Side chain swaps in a nanobody against NblA

The target is NblA, a cyanobacterial protein involved in phycobilisome degradation.

Target sequence: MNDLSLAPDLSEVFAKVSSSGRMTLQDCQHLRTVLLENQISDEEKQAIDRLLYAIRLGRIQVIEEPHA

Starting nanobody: EVQLVESGGRLVRTGGSLRLSCAASGRTFDIILVGWFRQAPGKEREVVAAINLLFGEENHADFVKGRFTISRDNAKNTVYLQMNSLKPEDTAVYYCAAVAFTSPGRSSKYWGQGTQVTVSS

Structure prediction before any mutation:
């Protein structure tokens, strides 16, 4: 029930990155789950690969959400 | 271009502990993610735990939470799975997998050969 974030995660992550140039650690966790477990289309795979590469190059900031 | 070798699987008694290793070689600097999976006879392969090597961030499946811990040693290019409070239902072949770049903007998934863990009553 509280796992509603599982299904539409990719669209939400891409929209957030497009508007802000930043990803949260939770967004990275969603991508990890997709890459390790889920079956995705060739188009989705290509988009994720480009996003991961941009993160590797430092063009997208991965931010840690404050805990307290 | 990435090779993974699991080791450490063996027979242990219920309640016992075991540490699995996943040693990476080849283009290890291109590895982004490492995960541990398991497959019991007649069942589908399922994720156990994963770690993001860029940020050290970890996740564990609910069925192992509190019992298994994923960790890494960057100097040895090795990822570990510490398994405590083992149960007979943990009996499976354990695999490590890595996602690594093969070229700019392209990644692939690589699998090890697996290591057998057997938990007896």
């Amino acid at each position: 029930m509280n796992d509603l974030s599982l299904a539409p995660d990719l669209s939400e992550v891409f929209a957030k990155v497009s508007s802000s140039g930043r990803m949260t650690l939770q967004d990275c966790q969603h991508l990890r789950t997709v890459l390790l477990e889920n079956q995705i289309s060739d188009e989705e795979k290509q988009a994720i690969d480009r996003l991961l590469y941009a993160i590797r190059l430092g063009r997208i900031q991965v931010i840690e959400e404050p805990h307290a | 271009e990435v090779q993974l070798v699991e080791s450490g699987g063996r027979l242990v008694r219920t309640g016992g502990s075991l540490r699995l290793s996943c040693a990476a070689s080849g283009r290890t600097f291109d590895i982004i993610l490492v995960g541990w999976f398991r497959q019991a006879p007649g069942k589908e392969r399922e994720v156990v735990a994963a770690i993001n090597l860029l940020f050290g961030e970890e996740n564990h499946a609910d069925f192992v939470k509190g019992r298994f811990t994923i960790s890494r040693d960057n100097a040895k290019n090795t990822v570990y799975l510490q398994m405590n409070s083992l149960k007979p239902e943990d009996t499976a072949v354990y695999y490590c997998a890595a996602v690594a770049f093969t070229s700019p903007g392209r990644s692939s998934k690589y699998w090890g050969q697996g290591t057998q863990v057997t938990v007896s009553s």

The site is mostly helical. On the target, Leu25, Cys28, Ile55 and Val62 form one hydrophobic patch, Leu35 and Leu36 another, and Leu52 and Tyr53 a third, with charged Arg32, Lys45, Asp49 and Arg56 nearby. The nanobody meets them mainly through its three loops, CDR1, CDR2 and CDR3. Numbering is sequential along each chain and follows no antibody scheme.

All structures and binding outcomes here come from computer predictions, not measurements. Each trial modifies the best design so far, called the baseline.

The first trial is F29I, at a CDR1 phenylalanine that only grazes target Arg56. The swap is predicted to be neutral and is not kept. Isoleucine grazes the same residue, suggesting that the ring adds little.

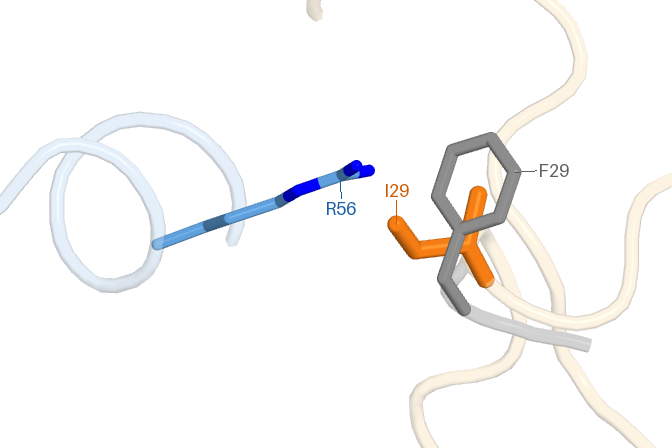
F29I beside Arg56, with the old side chain gray, the new one orange and target residues blue. In every panel, a dashed line is a polar contact in that particular model; some don't hold up in repeat predictions, and the text doesn't count them.

Next is F29M+G105R, which also replaces a CDR3 glycine lying close to target Asp49, Arg50 and Tyr53. The pair is predicted to be deleterious. No reliable pose emerges, so crowding by the long arginine is only a guess.

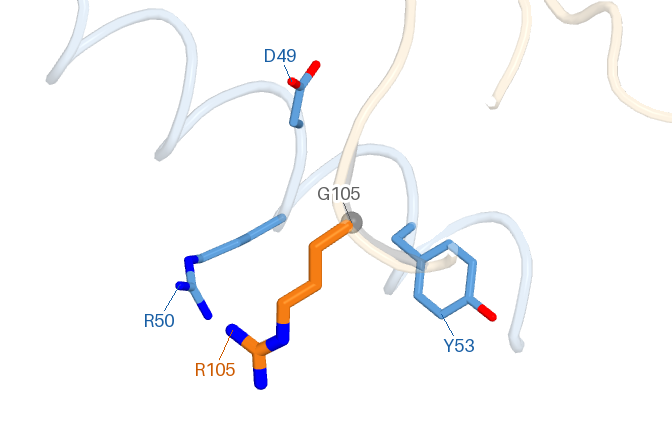
G105R laid onto the earlier pose, near target Asp49, Arg50 and Tyr53.

P104K+R106N changes a CDR3 proline resting on target Tyr53 and an arginine brushing target Asp49. The predicted effect is neutral, and the baseline stays. Lys104 finds no steady partner while Asn106 settles against Asp49, so a loss and a gain may cancel.

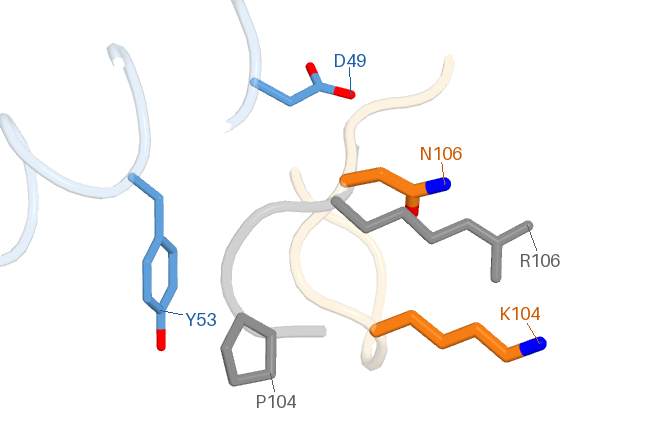
P104K and R106N with target Asp49 and Tyr53.

In A50I+K109W, the CDR2 alanine touches target Arg32, and the CDR3 lysine hydrogen bonds to the backbone of target Leu35 and Leu36. This is predicted to be deleterious, with no dependable pose. Either bulky replacement could be hard to accommodate.

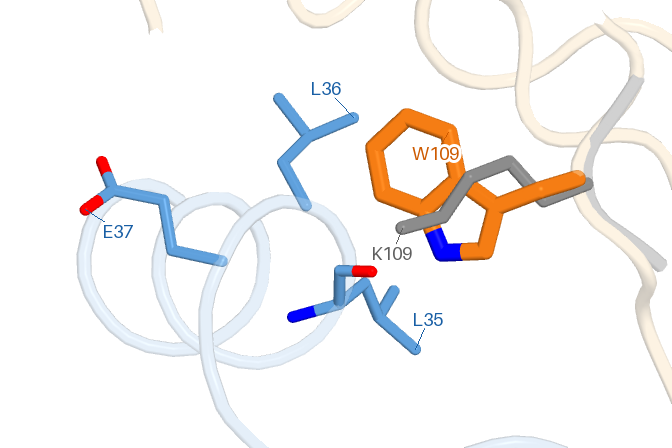
K109W laid onto the earlier pose, near target Leu35, Leu36 and Glu37.

L53A+K109R changes the same lysine, along with a CDR2 leucine that has no steady target contact. The prediction is beneficial, and both swaps enter the baseline. Arg109 bonds to the backbone of target Leu36 and lies against that residue, while binder Asn52 and Leu54 gain contact with target Arg32. Arginine's broad, hydrogen-donating tip plausibly suits this helix end, though neither swap is tested alone.

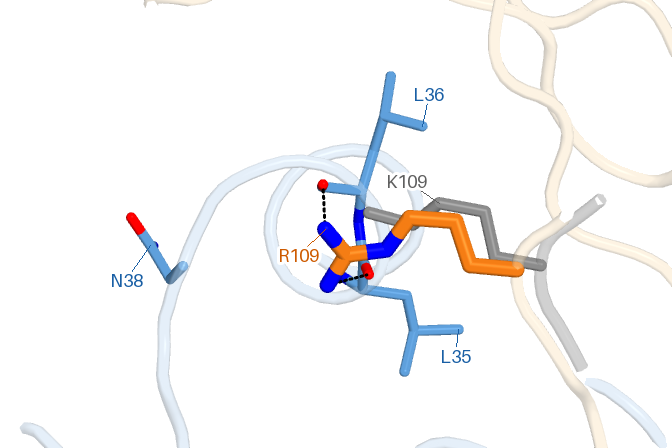
K109R with target Leu35, Leu36 and Asn38.

I32Y+S107G alters a CDR1 isoleucine that skims target Arg32, Leu35, Leu52 and Arg56, and a CDR3 serine hydrogen bonded to target Lys45 and Asp49. It is predicted to be strongly deleterious. The pose is uncertain, but glycine removes a bonding hydroxyl and may loosen the loop, while tyrosine may not fit.

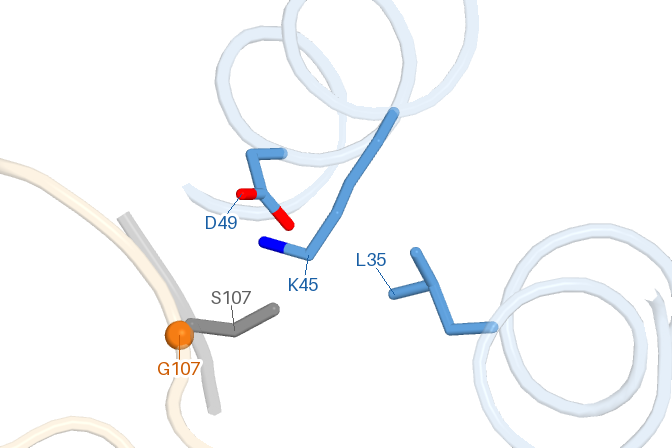
S107G laid onto the earlier pose, near target Leu35, Lys45 and Asp49.

D30Y+L33V changes two CDR1 residues: an aspartate salt bridged to target Arg56, and a leucine against target Arg32 and Leu36. The computed effect is strongly deleterious, again without a trustworthy pose. Trading a charge pair for a large ring is one possible cause.

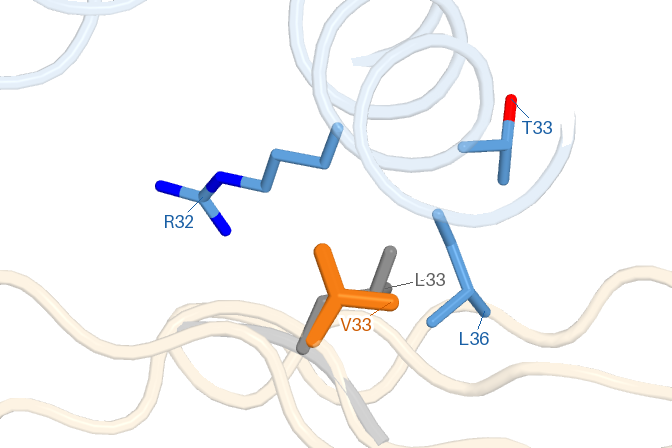
L33V laid onto the earlier pose, near target Arg32, Thr33 and Leu36.

L54D replaces a CDR2 leucine leaning on target Arg32. It is predicted to be strongly beneficial and joins the baseline. Asp54 forms salt bridges with both Arg32 and Arg56 of the target, and a carboxylate probably suits this positive spot much better than a hydrocarbon does. The CDR1 backbone also gains hydrogen bonds to both arginines, while binder Asp30 gives up its salt bridge.

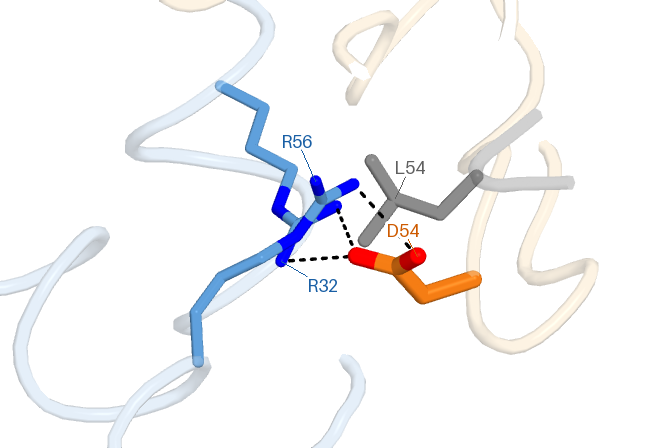
L54D with target Arg32 and Arg56, the old binder laid onto the new pose.

F55V+P104I changes the CDR2 phenylalanine covering target Leu25, Cys28, Ile55 and Val62, plus the proline on target Tyr53. The pair is predicted to be deleterious. Ile104 still reaches Tyr53, but Val55 retains only Leu25, which suggests that valine is too small for the patch.

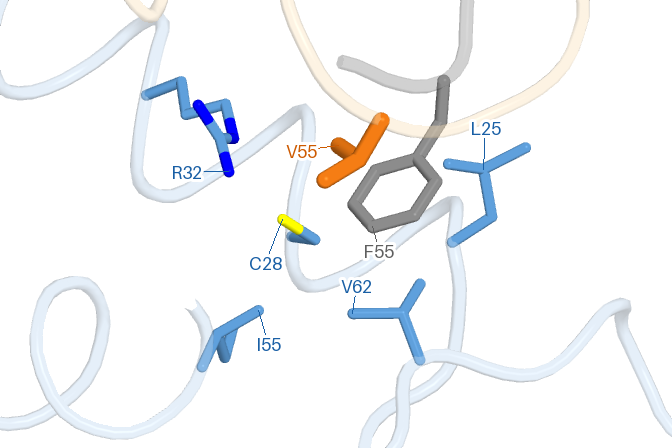
F55V with target Leu25, Cys28, Arg32, Ile55 and Val62.

A98M+S107R replaces a CDR3 alanine just touching target Leu36 and the serine bonded to target Lys45 and Asp49. The prediction is strongly deleterious, and no clear pose forms. Although arginine could in principle pair with Asp49, there may be no room for one or both larger side chains.

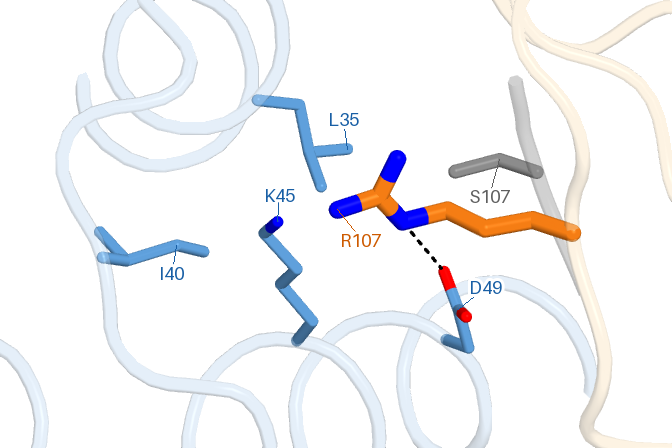
S107R with target Leu35, Ile40, Lys45 and Asp49.

R109Y replaces the arginine that now bonds to the backbone of target Leu36 and Glu37 and rests against Leu36 and Asn38. This swap is predicted to be deleterious. Tyr109 instead bonds to the backbone of target Leu35 and touches Leu35 and Lys45, while three binder hydrogen bonds to target Gln29 disappear. One hydroxyl seems a poor substitute for arginine's several donors.

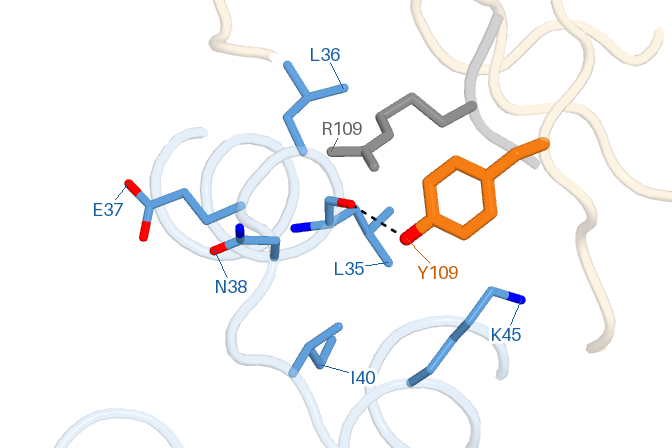
R109Y with target Leu35, Leu36, Glu37, Asn38 and Lys45.

N52H+R109Y repeats that swap and changes a CDR2 asparagine hydrogen bonded to target Gln29 and Arg32. Together they are predicted to be strongly deleterious. Tyr109 behaves as before, and His52 touches both partners without bonding to them. Since this fares worse than R109Y alone, histidine probably adds its own cost.

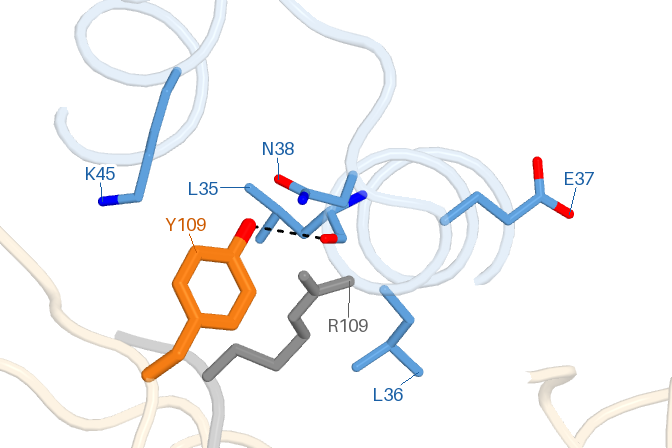
R109Y in the paired variant, with target Leu35, Leu36, Glu37, Asn38 and Lys45.

F101I+R109T changes the same arginine and the CDR3 phenylalanine lying against target Leu52, Tyr53 and Arg56. The modelled outcome is strongly deleterious, with no settled pose. The shorter side chains may sacrifice both aromatic packing and reach to the target backbone.

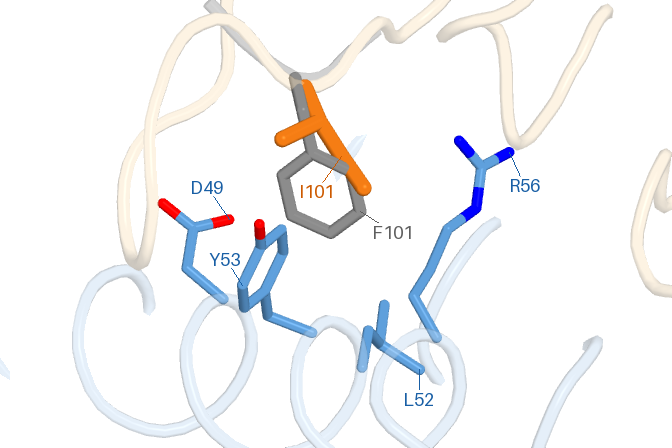
F101I laid onto the earlier pose, near target Asp49, Leu52, Tyr53 and Arg56.

N52E+V99Y alters the asparagine bonded to target Gln29 and Arg32, and a CDR3 valine on target Leu35 and Leu36. It is predicted to be deleterious. Tyr99 keeps its contacts and adds a hydrogen bond to the Leu35 backbone. Glu52 gains a salt bridge to Arg32, but binder Asp54 loses its own, so the two acids may compete for one arginine.

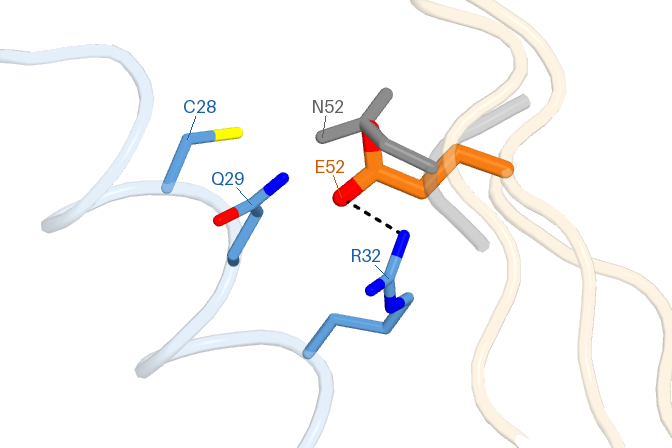
N52E with target Cys28, Gln29 and Arg32.

A97W+R106Y changes two CDR3 residues in faint contact with target Leu36 and Asp49, respectively. The predicted effect is strongly deleterious. Tyr106 stays marginal, and Trp97 presses on Leu36 while binder Arg109 loses its packing there. Displacement may contribute, but the contacts do not explain so large a drop.

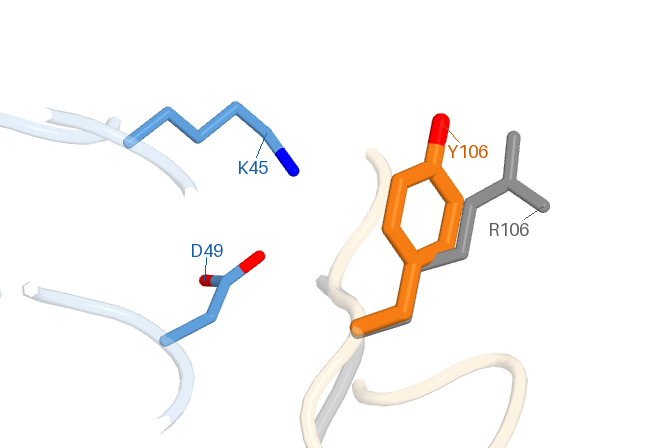
R106Y with target Lys45 and Asp49.

L33V+E57S shortens the leucine on target Arg32 and Leu36, and a CDR2 glutamate touching target Leu25 and Gln29. The pair is predicted to be beneficial and is kept. Val33 holds both contacts, Ser57 hydrogen bonds to Gln29, and binder Phe55 gains contact with Arg32. Smaller residues may let the loops seat better, though neither swap can claim the credit. Valine's fit here hints that D30Y was the trouble in the earlier pairing, albeit on a different baseline.

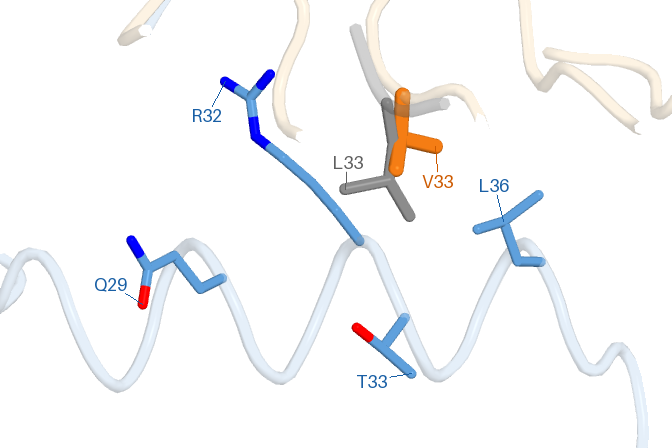
L33V with target Gln29, Arg32, Thr33 and Leu36.

The best design overall carries L33V+L53A+L54D+E57S+K109R. It is predicted to be far better than the start, and its interface is modelled with confidence.

Final nanobody: EVQLVESGGRLVRTGGSLRLSCAASGRTFDIIVVGWFRQAPGKEREVVAAINADFGSENHADFVKGRFTISRDNAKNTVYLQMNSLKPEDTAVYYCAAVAFTSPGRSSRYWGQGTQVTVSS

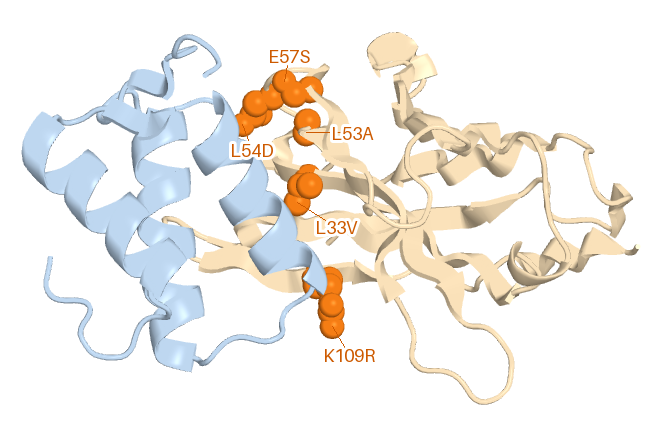
The final complex, with the target pale blue, the binder pale orange and side chains that differ from the start as orange spheres.

The predictions most clearly favor an aspartate at binder position 54, pairing with target Arg32 and Arg56. Around it they favor large hydrophobic rings: Phe55 on the target patch of Leu25, Cys28 and Val62, and Phe101 against target Leu52 and Tyr53. Compact valines at binder positions 33 and 99, together with framework Phe37, cover the area around target Leu36.

For polar contacts, the predictions favor Arg109 bonding to the backbone of target Leu36 and Glu37, a small Ser107 beside target Lys45 and Asp49, and uncharged Asn52 and Ser57 near target Gln29. They disfavor tyrosine at binder position 109. On the less certain evidence of paired swaps, they also disfavor shrinking Phe55 or Phe101, replacing Ser107, putting histidine or a second acid at 52, and adding bulk at the small residues 50, 97, 98 and 105.